Student: An exposed phenylalanine on a loop of the target has nanobody framework residues gathered around it. What are these two proteins?

Tutor: The target is bacterial aspartate 1-decarboxylase. Nothing here is measured: the structures are predictions, and every judgment about binding is inferred from them.

Student: Here is the target sequence: MKIEVLKSKLQQVNVTEANLAYRGSITIDEDLMDEADMHEWELVHVNNATNGTRLITYILKGRRGSGEILMNGGAALHAKKGDKIHILSFCSIKKSKAKSHEPIIILTDDFNKVIGKKRQVKNEKISINN

And the starting nanobody: QVQLQESGGGLVQAGSSLRLACAATGSTSSILVMGWYRQAPGKQRGMVAIIQDDGKTQYADSVKGRFTISRDNAKNTVYLQMNSLKPEDTATYYCHAVREVLIAGDANWEKYWGQGTQVTVSS

A model of the two together, with the target as the first chain:
Amino acid sequence: MKIEVLKSKLQQVNVTEANLAYRGSITIDEDLMDEADMHEWELVHVNNATNGTRLITYILKGRRGSGEILMNGGAALHAKKGDKIHILSFCSIKKSKAKSHEPIIILTDDFNKVIGKKRQVKNEKISINN
Amino acid sequence: QVQLQESGGGLVQAGSSLRLACAATGSTSSILVMGWYRQAPGKQRGMVAIIQDDGKTQYADSVKGRFTISRDNAKNTVYLQMNSLKPEDTATYYCHAVREVLIAGDANWEKYWGQGTQVTVSS
């Protein structure tokens, strides 16, 4: 039996532009995609932490190193420049692997540049090193 | 709430060294990342060096081999040792910190900036 689990999350990134005139999608800086193991055309969930809306869309490859996060077409109806969003990717794993599964969590600065990877430091290393 | 206080900036000649310090006070036990950003007039603020709570570091390409970030966890202080300074290193240097908080049971990042310290490198 397989289950759907979080593969990776770009947590609390900033929307840099919202463009109604494009096909519905989310454009993501290729550096962020690489760090989060996310790929062009991949289905993602987008949770808008600023306004509370949620949507499902697919990724278009953005300019590497630009920090861009563009909400395109129908996605632009749910966000505007400056909104904070979470971008979630999922995968299918065997149920027996669930306890050992460690999703990729990406921390970014205010310019959408990666400054940390894996949130588990607090849960595992802080507790053990006390 | 975290408060950040930078020190160590100044005017120096090219080839000189400076050491910046940033002391964090307040709710510092949940800080995940600390580091230094810089902004020259007319430019976007950009990362210089960051250090995670497990000691992993990251540097901008323009400063690799010249700048070293370190962290004193007992003092909640991060240092930037800047060697072989160049005129293009002239900028306001800002301390940055990120801590994790739970809001309604969900993890969130709180991001903090210091007020900045000026570094000026003359030729």

Where do they meet?

Tutor: Numbering runs sequentially along each chain, not by an antibody scheme. That phenylalanine is the target's Phe111, contacted by binder Tyr37, Gln44, Arg45 and Trp113. The CDRs cover target Leu107 and Ile115 and reach Gln11 and Gln12. Each variant mutates the best nanobody so far, which we call the parent.

Student: In CDR3, Trp109 lies against target Gln11, Gln12, Ile105 and Leu107, with hydrogen bonds to both glutamines. What does W109N do?

Tutor: It is expected to enhance affinity, and becomes the parent. Asn109 keeps those bonds and adds one to the Gln11 side chain. Binder Gln52 now bonds to the target's Lys117 backbone, Glu100 to Gln11, and Asp106 forms a salt bridge with Arg54, although some other contacts lapse. A small amide probably lets the loops settle more closely.

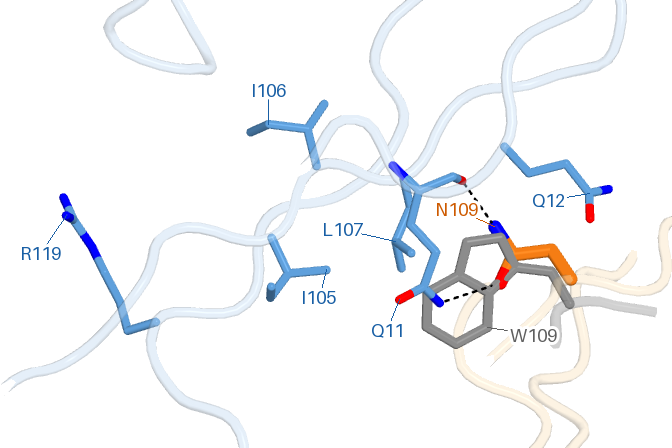
W109N near target Gln11, Gln12 and Leu107, with the old side chain gray, the new one orange and target residues blue. The close-ups each come from a single predicted structure, whose polar contacts are dashed; a bond that most other predictions lack is treated as absent in the text.

Student: Binder Ser30 grazes target residues 125 to 127, and Asn108 hydrogen-bonds to target His86. What about S30G/N108Q?

Tutor: Expected affinity is about the same, so the parent stays. Gly30 has no lasting contact, and Gln108 rests against His86 without the hydrogen bond, which may therefore matter little.

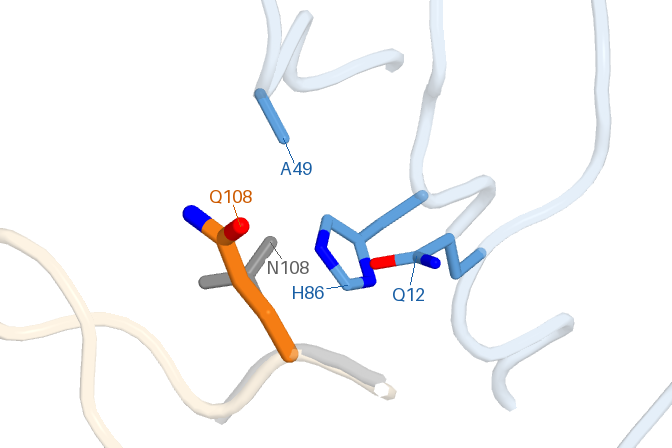
N108Q with target Gln12, Ala49 and His86.

Student: Gln58 in CDR2 now only brushes target Val114 and Ile115. How does Q58K fare?

Tutor: It is expected to leave affinity essentially unchanged and is not kept. Lys58 donates a hydrogen bond to the Val114 backbone, but such an exposed bond may be worth little more than the water it replaces.

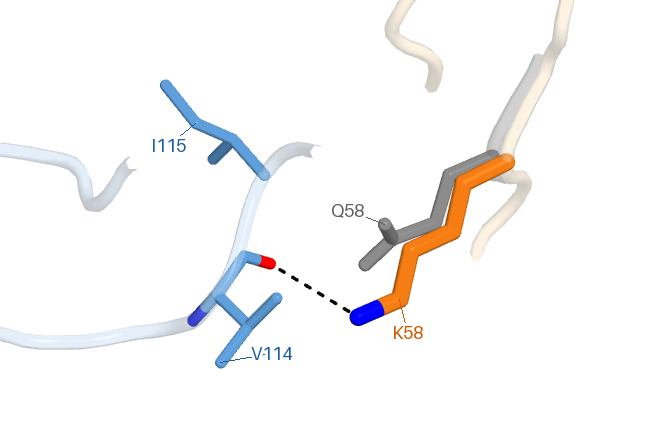
Q58K beside target Val114 and Ile115.

Student: Binder Ser30, Arg99 and Leu102 skim the target's C-terminal tail, while Asn109 bonds to Gln11 and Gln12. And S30Y/R99G/L102I/N109D?

Tutor: This variant is expected to reduce affinity. Tyr30, Gly99 and Ile102 find no steady partners. Asp109 loses the bond to the Gln11 backbone, and binder Gln52 and Glu100 lose their hydrogen bonds too. A carboxylate cannot donate to a backbone carbonyl, which may contribute, though the four mutations share the result.

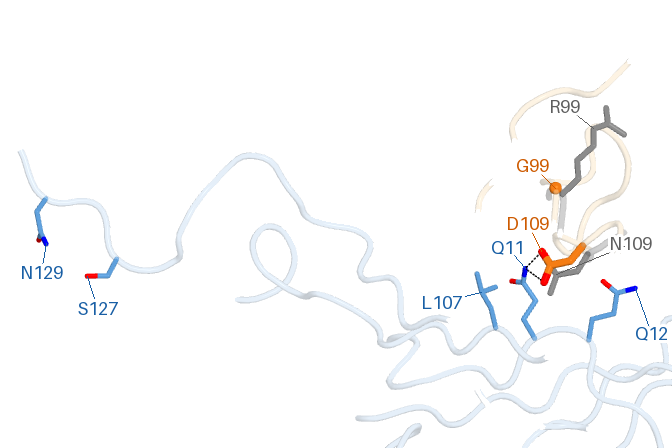
N109D and R99G with target Gln11, Gln12, Ser127 and Asn129.

Student: Binder Val33 and Ile50 press on target Ile115, Gln58 is just within its reach, and Glu110 bonds to target Asn129. What follows from V33Q/I50F/Q58N/E110S?

Tutor: A large reduction in affinity is expected, and the model cannot place the nanobody reliably. Polar glutamine and bulky phenylalanine may spoil the hydrophobic fit around Ile115, but no single mutation can be blamed.

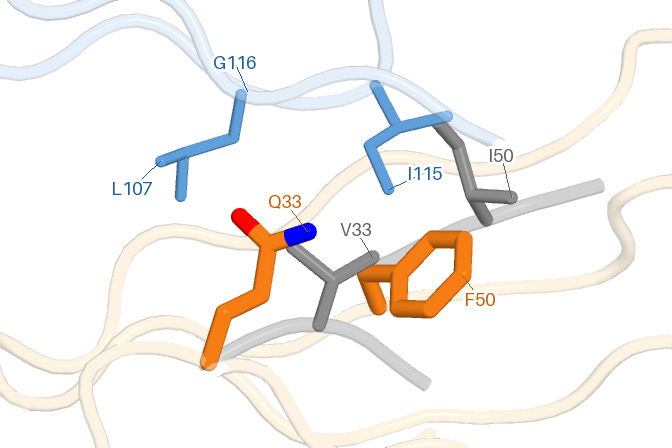
V33Q and I50F near target Leu107, Ile115 and Gly116.

Student: Take binder Asn108, with its bond to target His86. What does N108Q do alone?

Tutor: No real change in affinity is expected, and the parent stands. Gln108 only skims target Gln12, Ala49 and His86, so the hydrogen bond looks dispensable.

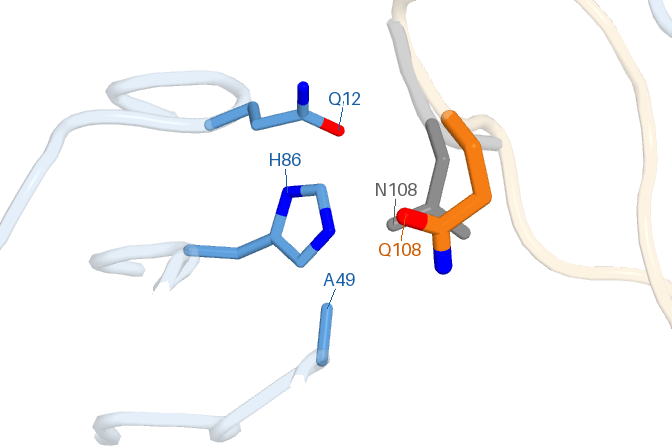
N108Q beside target Gln12, Ala49 and His86.

Student: Val101 in CDR3 lightly touches target Ile126, Ser127 and Asn129. What about V101I?

Tutor: Expected affinity holds level, and Val101 stays. Isoleucine makes no persistent contact, so the tail apparently offers no pocket for the extra carbon.

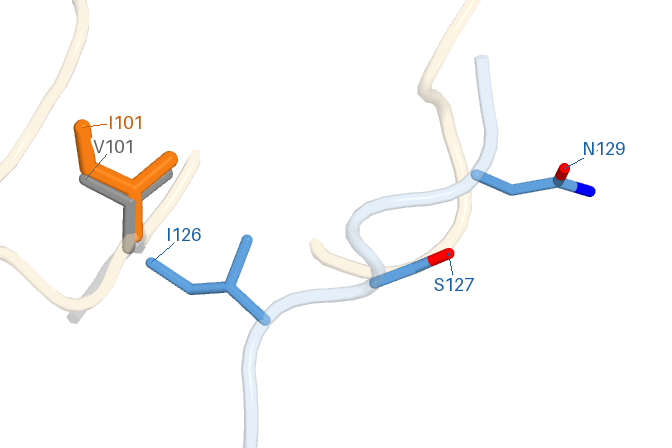
V101I with target Ile126, Ser127 and Asn129.

Student: Binder Asn109 bonds to both the backbone and side chain of target Gln11. How does N109E compare?

Tutor: It is expected to reduce affinity. Glu109 still lies against Gln11 and Gln12, and its backbone still bonds to Gln12, but the Gln11 bonds vanish. This single mutation suggests that a longer side chain with no hydrogen to donate suits the spot poorly.

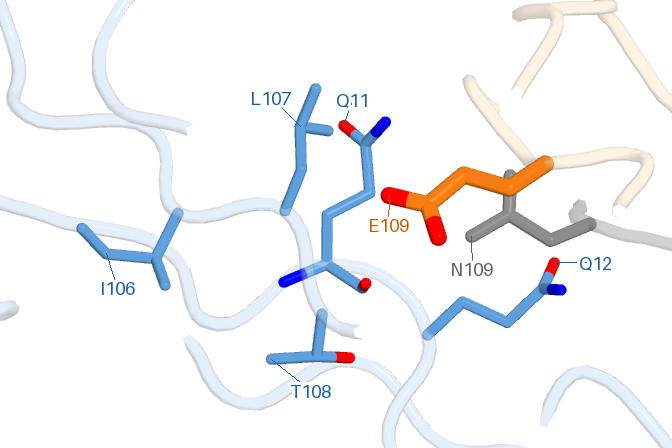
N109E near target Gln11, Gln12 and Leu107.

Student: Binder Asp54 has no regular partner, and Lys111 bonds to the backbones of target Gln12 and Thr108. What happens with D54F/K111H?

Tutor: The pair is expected to enhance affinity, giving a new parent. Phe54 lies against target Arg119. His111 trades the lysine's bonds for packing against target Asp109 and Asp110, and binder His96 joins it at Asp109. Aromatic rings pair well with arginine, but either mutation could supply the gain.

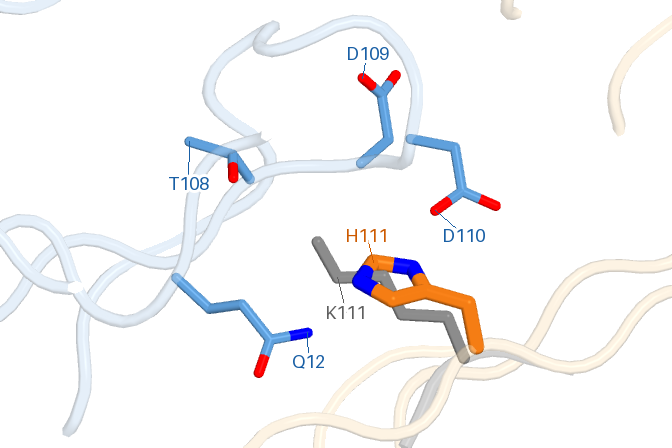
K111H with target Gln12, Thr108, Asp109 and Asp110.

Student: In this parent, Asn109 still holds target Gln11 and Gln12. What does the reversion N109W do?

Tutor: It is expected to reduce affinity sharply. Tryptophan regains target Leu107 but drops the Gln11 side-chain bond, and the nanobody shifts. Binder Gln52 leaves Gly116 and Lys117, and Phe54 leaves Arg119. The large ring seems incompatible with the seating that CDR2 needs.

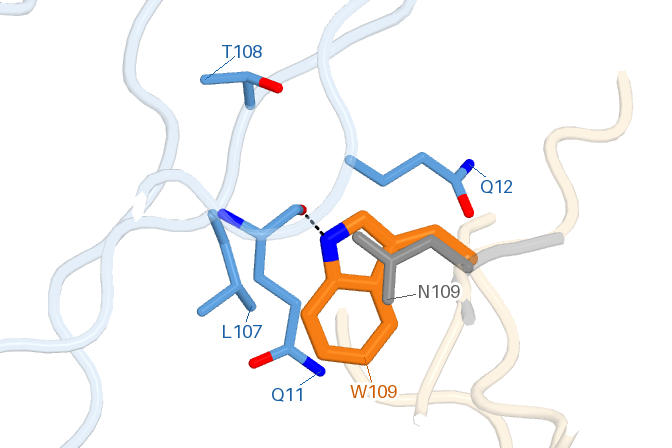
N109W among target Gln11, Gln12, Leu107 and Thr108.

Student: Ser30 in CDR1 now has no steady contact with the target. And S30N?

Tutor: Affinity is expected to be enhanced, and Asn30 is carried forward. It has no steady partner either, so the contacts do not explain the gain.

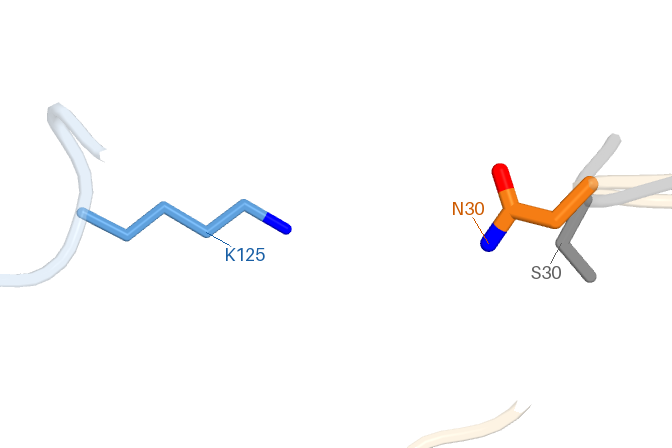
S30N with target Lys125.

Student: Binder Val33 and Gln58 contact target Ile115, His96 meets Asp109, and Glu100 bonds to Gln11 and pairs with Lys118. What about V33Q/Q58Y/H96R/E100Y?

Tutor: Expected affinity is greatly reduced, with no trustworthy placement of the nanobody. Tyrosine cannot replace the glutamate's salt bridge, and V33Q again puts a polar group by Ile115. Both variants containing V33Q lose their placement, which makes it a suspect, though it never appears alone.

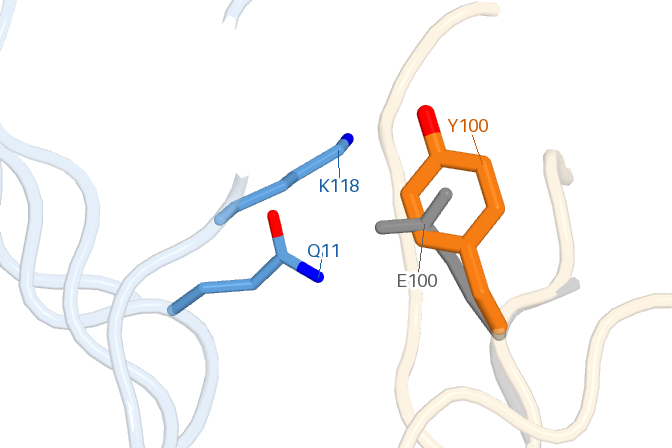
E100Y near target Gln11 and Lys118, with the variant laid onto the parent's pose.

Student: Binder Ile50 packs against target Ile115, Gln58 bonds to that residue's backbone, Ala107 grazes Lys9, Gln11, His86 and Lys118, and Asn108 bonds to His86. How does I50L/Q58N/A107P/N108D fare?

Tutor: It is expected to reduce affinity. The pose moves, with Leu50 still on Ile115 and Pro107 contacting Gln11 and His86. The shorter Asn58 loses hold, and Asp108 only brushes target Gln12 and Lys84. Proline may reshape CDR3, but the causes cannot be separated.

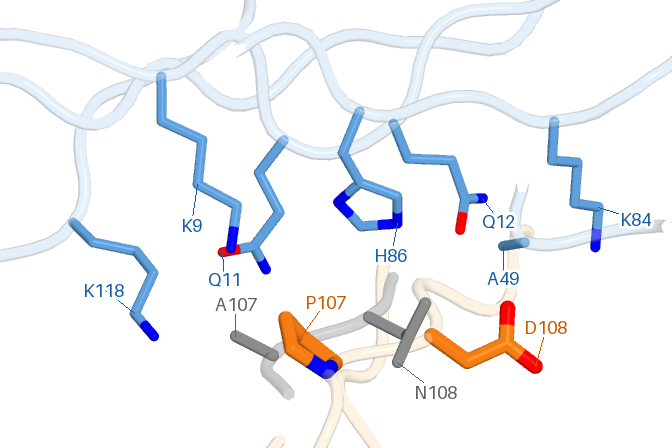
A107P and N108D with target Gln11, Gln12, Lys84 and His86.

Student: Binder Ser29 has no stable contact, and Asn108 has its bond to target His86. What comes of S29F/N108Q?

Tutor: Neither gain nor loss of affinity is expected, so the parent remains. Phe29 merely grazes target Ser127, and Gln108 again sits loosely by His86. Neither seems to bury much surface.

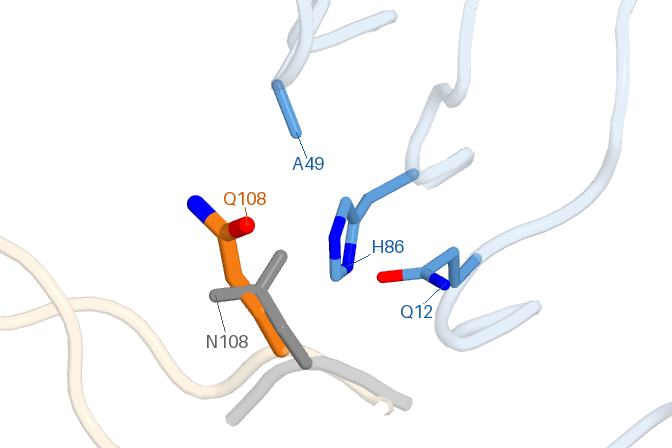
N108Q near target Gln12, Ala49 and His86.

Student: Binder Ala107 makes glancing contact with target Lys9, Gln11, His86 and Lys118. What does A107F do?

Tutor: Expected affinity barely moves, and the mutation is set aside. The ring touches the same residues just as lightly, while binder Asp106 loses its salt bridge to target Arg54. There seems to be room here, but no snug pocket.

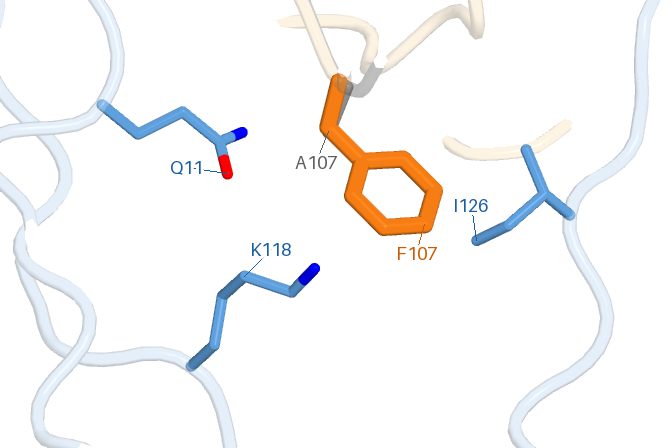
A107F with target Gln11, Lys118 and Ile126.

Student: Binder Gln58 bonds to the target's Ile115 backbone, Leu102 has no steady partner, Ala107 skims Gln11 and its surroundings, and Asn108 bonds to His86. What about Q58K/L102V/A107F/N108Q?

Tutor: Together they are expected to enhance affinity, and this becomes the parent. Lys58 bonds to the target's Val114 backbone, and binder Glu100 now also packs against Lys118. Val102 stays free, while Phe107 and Gln108 touch only lightly. Three of these mutations were neutral singly on earlier parents, and L102V never appears alone, so small effects may be adding up.

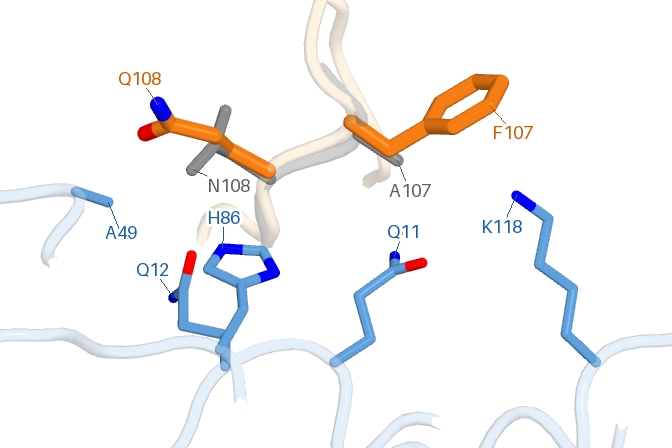
A107F and N108Q with target Gln11, Gln12, His86 and Lys118.

Student: Binder Lys58 holds the target's Val114 backbone, Phe107 and Gln108 brush His86, and Asn109 bonds to Gln11 and Gln12. And K58V/F107T/Q108L/N109E?

Tutor: This is expected to reduce affinity substantially. Val58 loses contact, Leu108 touches only lightly, and Thr107 gains a backbone bond to Gln11. Glu109 bonds to the Gln11 side chain but not its backbone. Binder Leu32 also leaves target Leu107, and Gln52 leaves Gly116 and Lys117. N109E was unfavorable alone, so it probably accounts for part of the loss.

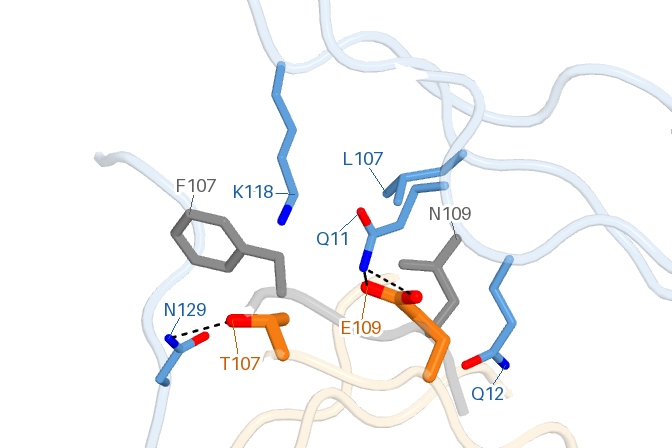
N109E and F107T with target Gln11, Gln12, Leu107 and Lys118.

Student: Binder Leu32 covers target Leu107, Phe54 lies on Arg119, Glu100 engages Gln11 and Lys118, and Gln108 grazes His86. How does L32A/F54Y/E100F/Q108N turn out?

Tutor: A steep reduction in affinity is expected. Tyr54 keeps Arg119 and Asn108 regains the His86 bond, but Ala32 loses Leu107. Phe100 packs against Leu107 and Lys118 without the glutamate's polar bonds. The pose shifts and binder Gln52 lets go. Losing the leucine and the salt bridge is a plausible cause, though neither is isolated.

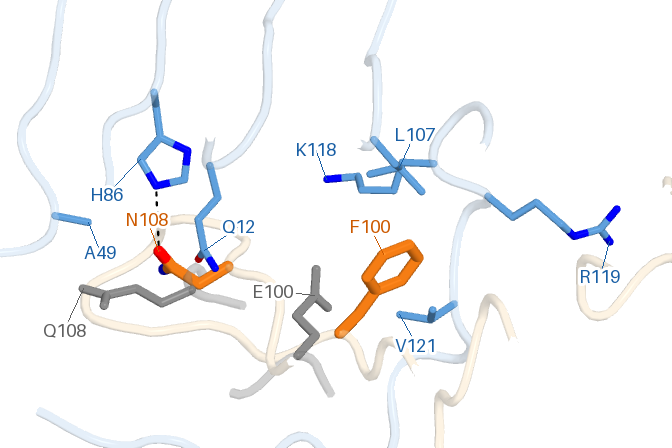
E100F and Q108N with target His86, Leu107, Lys118 and Arg119.

Student: Which design comes out best overall?

Tutor: The parent carrying S30N/D54F/Q58K/L102V/A107F/N108Q/W109N/K111H. It has a confidently modelled interface and is expected to enhance affinity greatly over the start.

Its sequence is: QVQLQESGGGLVQAGSSLRLACAATGSTSNILVMGWYRQAPGKQRGMVAIIQDFGKTKYADSVKGRFTISRDNAKNTVYLQMNSLKPEDTATYYCHAVREVVIAGDFQNEHYWGQGTQVTVSS

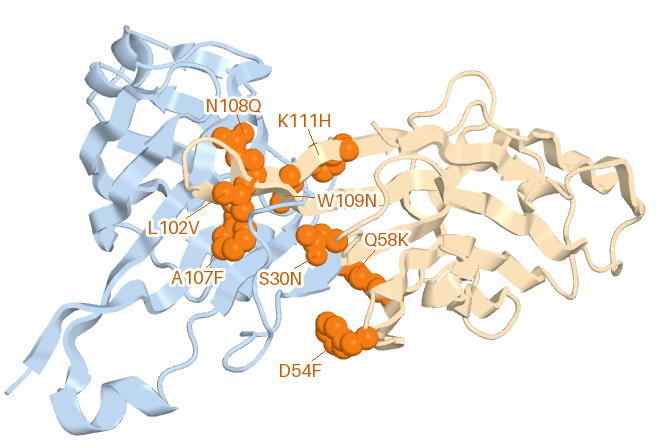
The final complex, with the target pale blue, the binder pale orange and side chains that differ from the start as orange spheres.

Student: So what does this target want from a binder?

Tutor: The clearest predicted preference is for a small, neutral amide at binder position 109, bonding to target Gln11 and Gln12. Tryptophan and glutamate each do worse there, and aspartate is suspect.

The predictions also favor aliphatic Leu32, Val33 and Ile50 over target Leu107 and Ile115, and acidic Glu100 beside target Lys118, although that evidence comes from combined mutations. Binder Gln52 and Lys58 bond to the target backbone at Lys117 and Val114, Phe54 offers a ring to Arg119, and His111 lies against Asp109 and Asp110. Framework Tyr37, Arg45 and Trp113 surround target Phe111, but are never mutated.

Binder positions 107 and 108 tolerate some variation, and larger side chains near the target's tail bring little, apart from the unexplained gain with Asn30. The predictions argue against bulk or negative charge at binder position 109, against polar or shrunken side chains over the hydrophobic patch, and against changes that pull CDR2 away from target residues 116 to 119.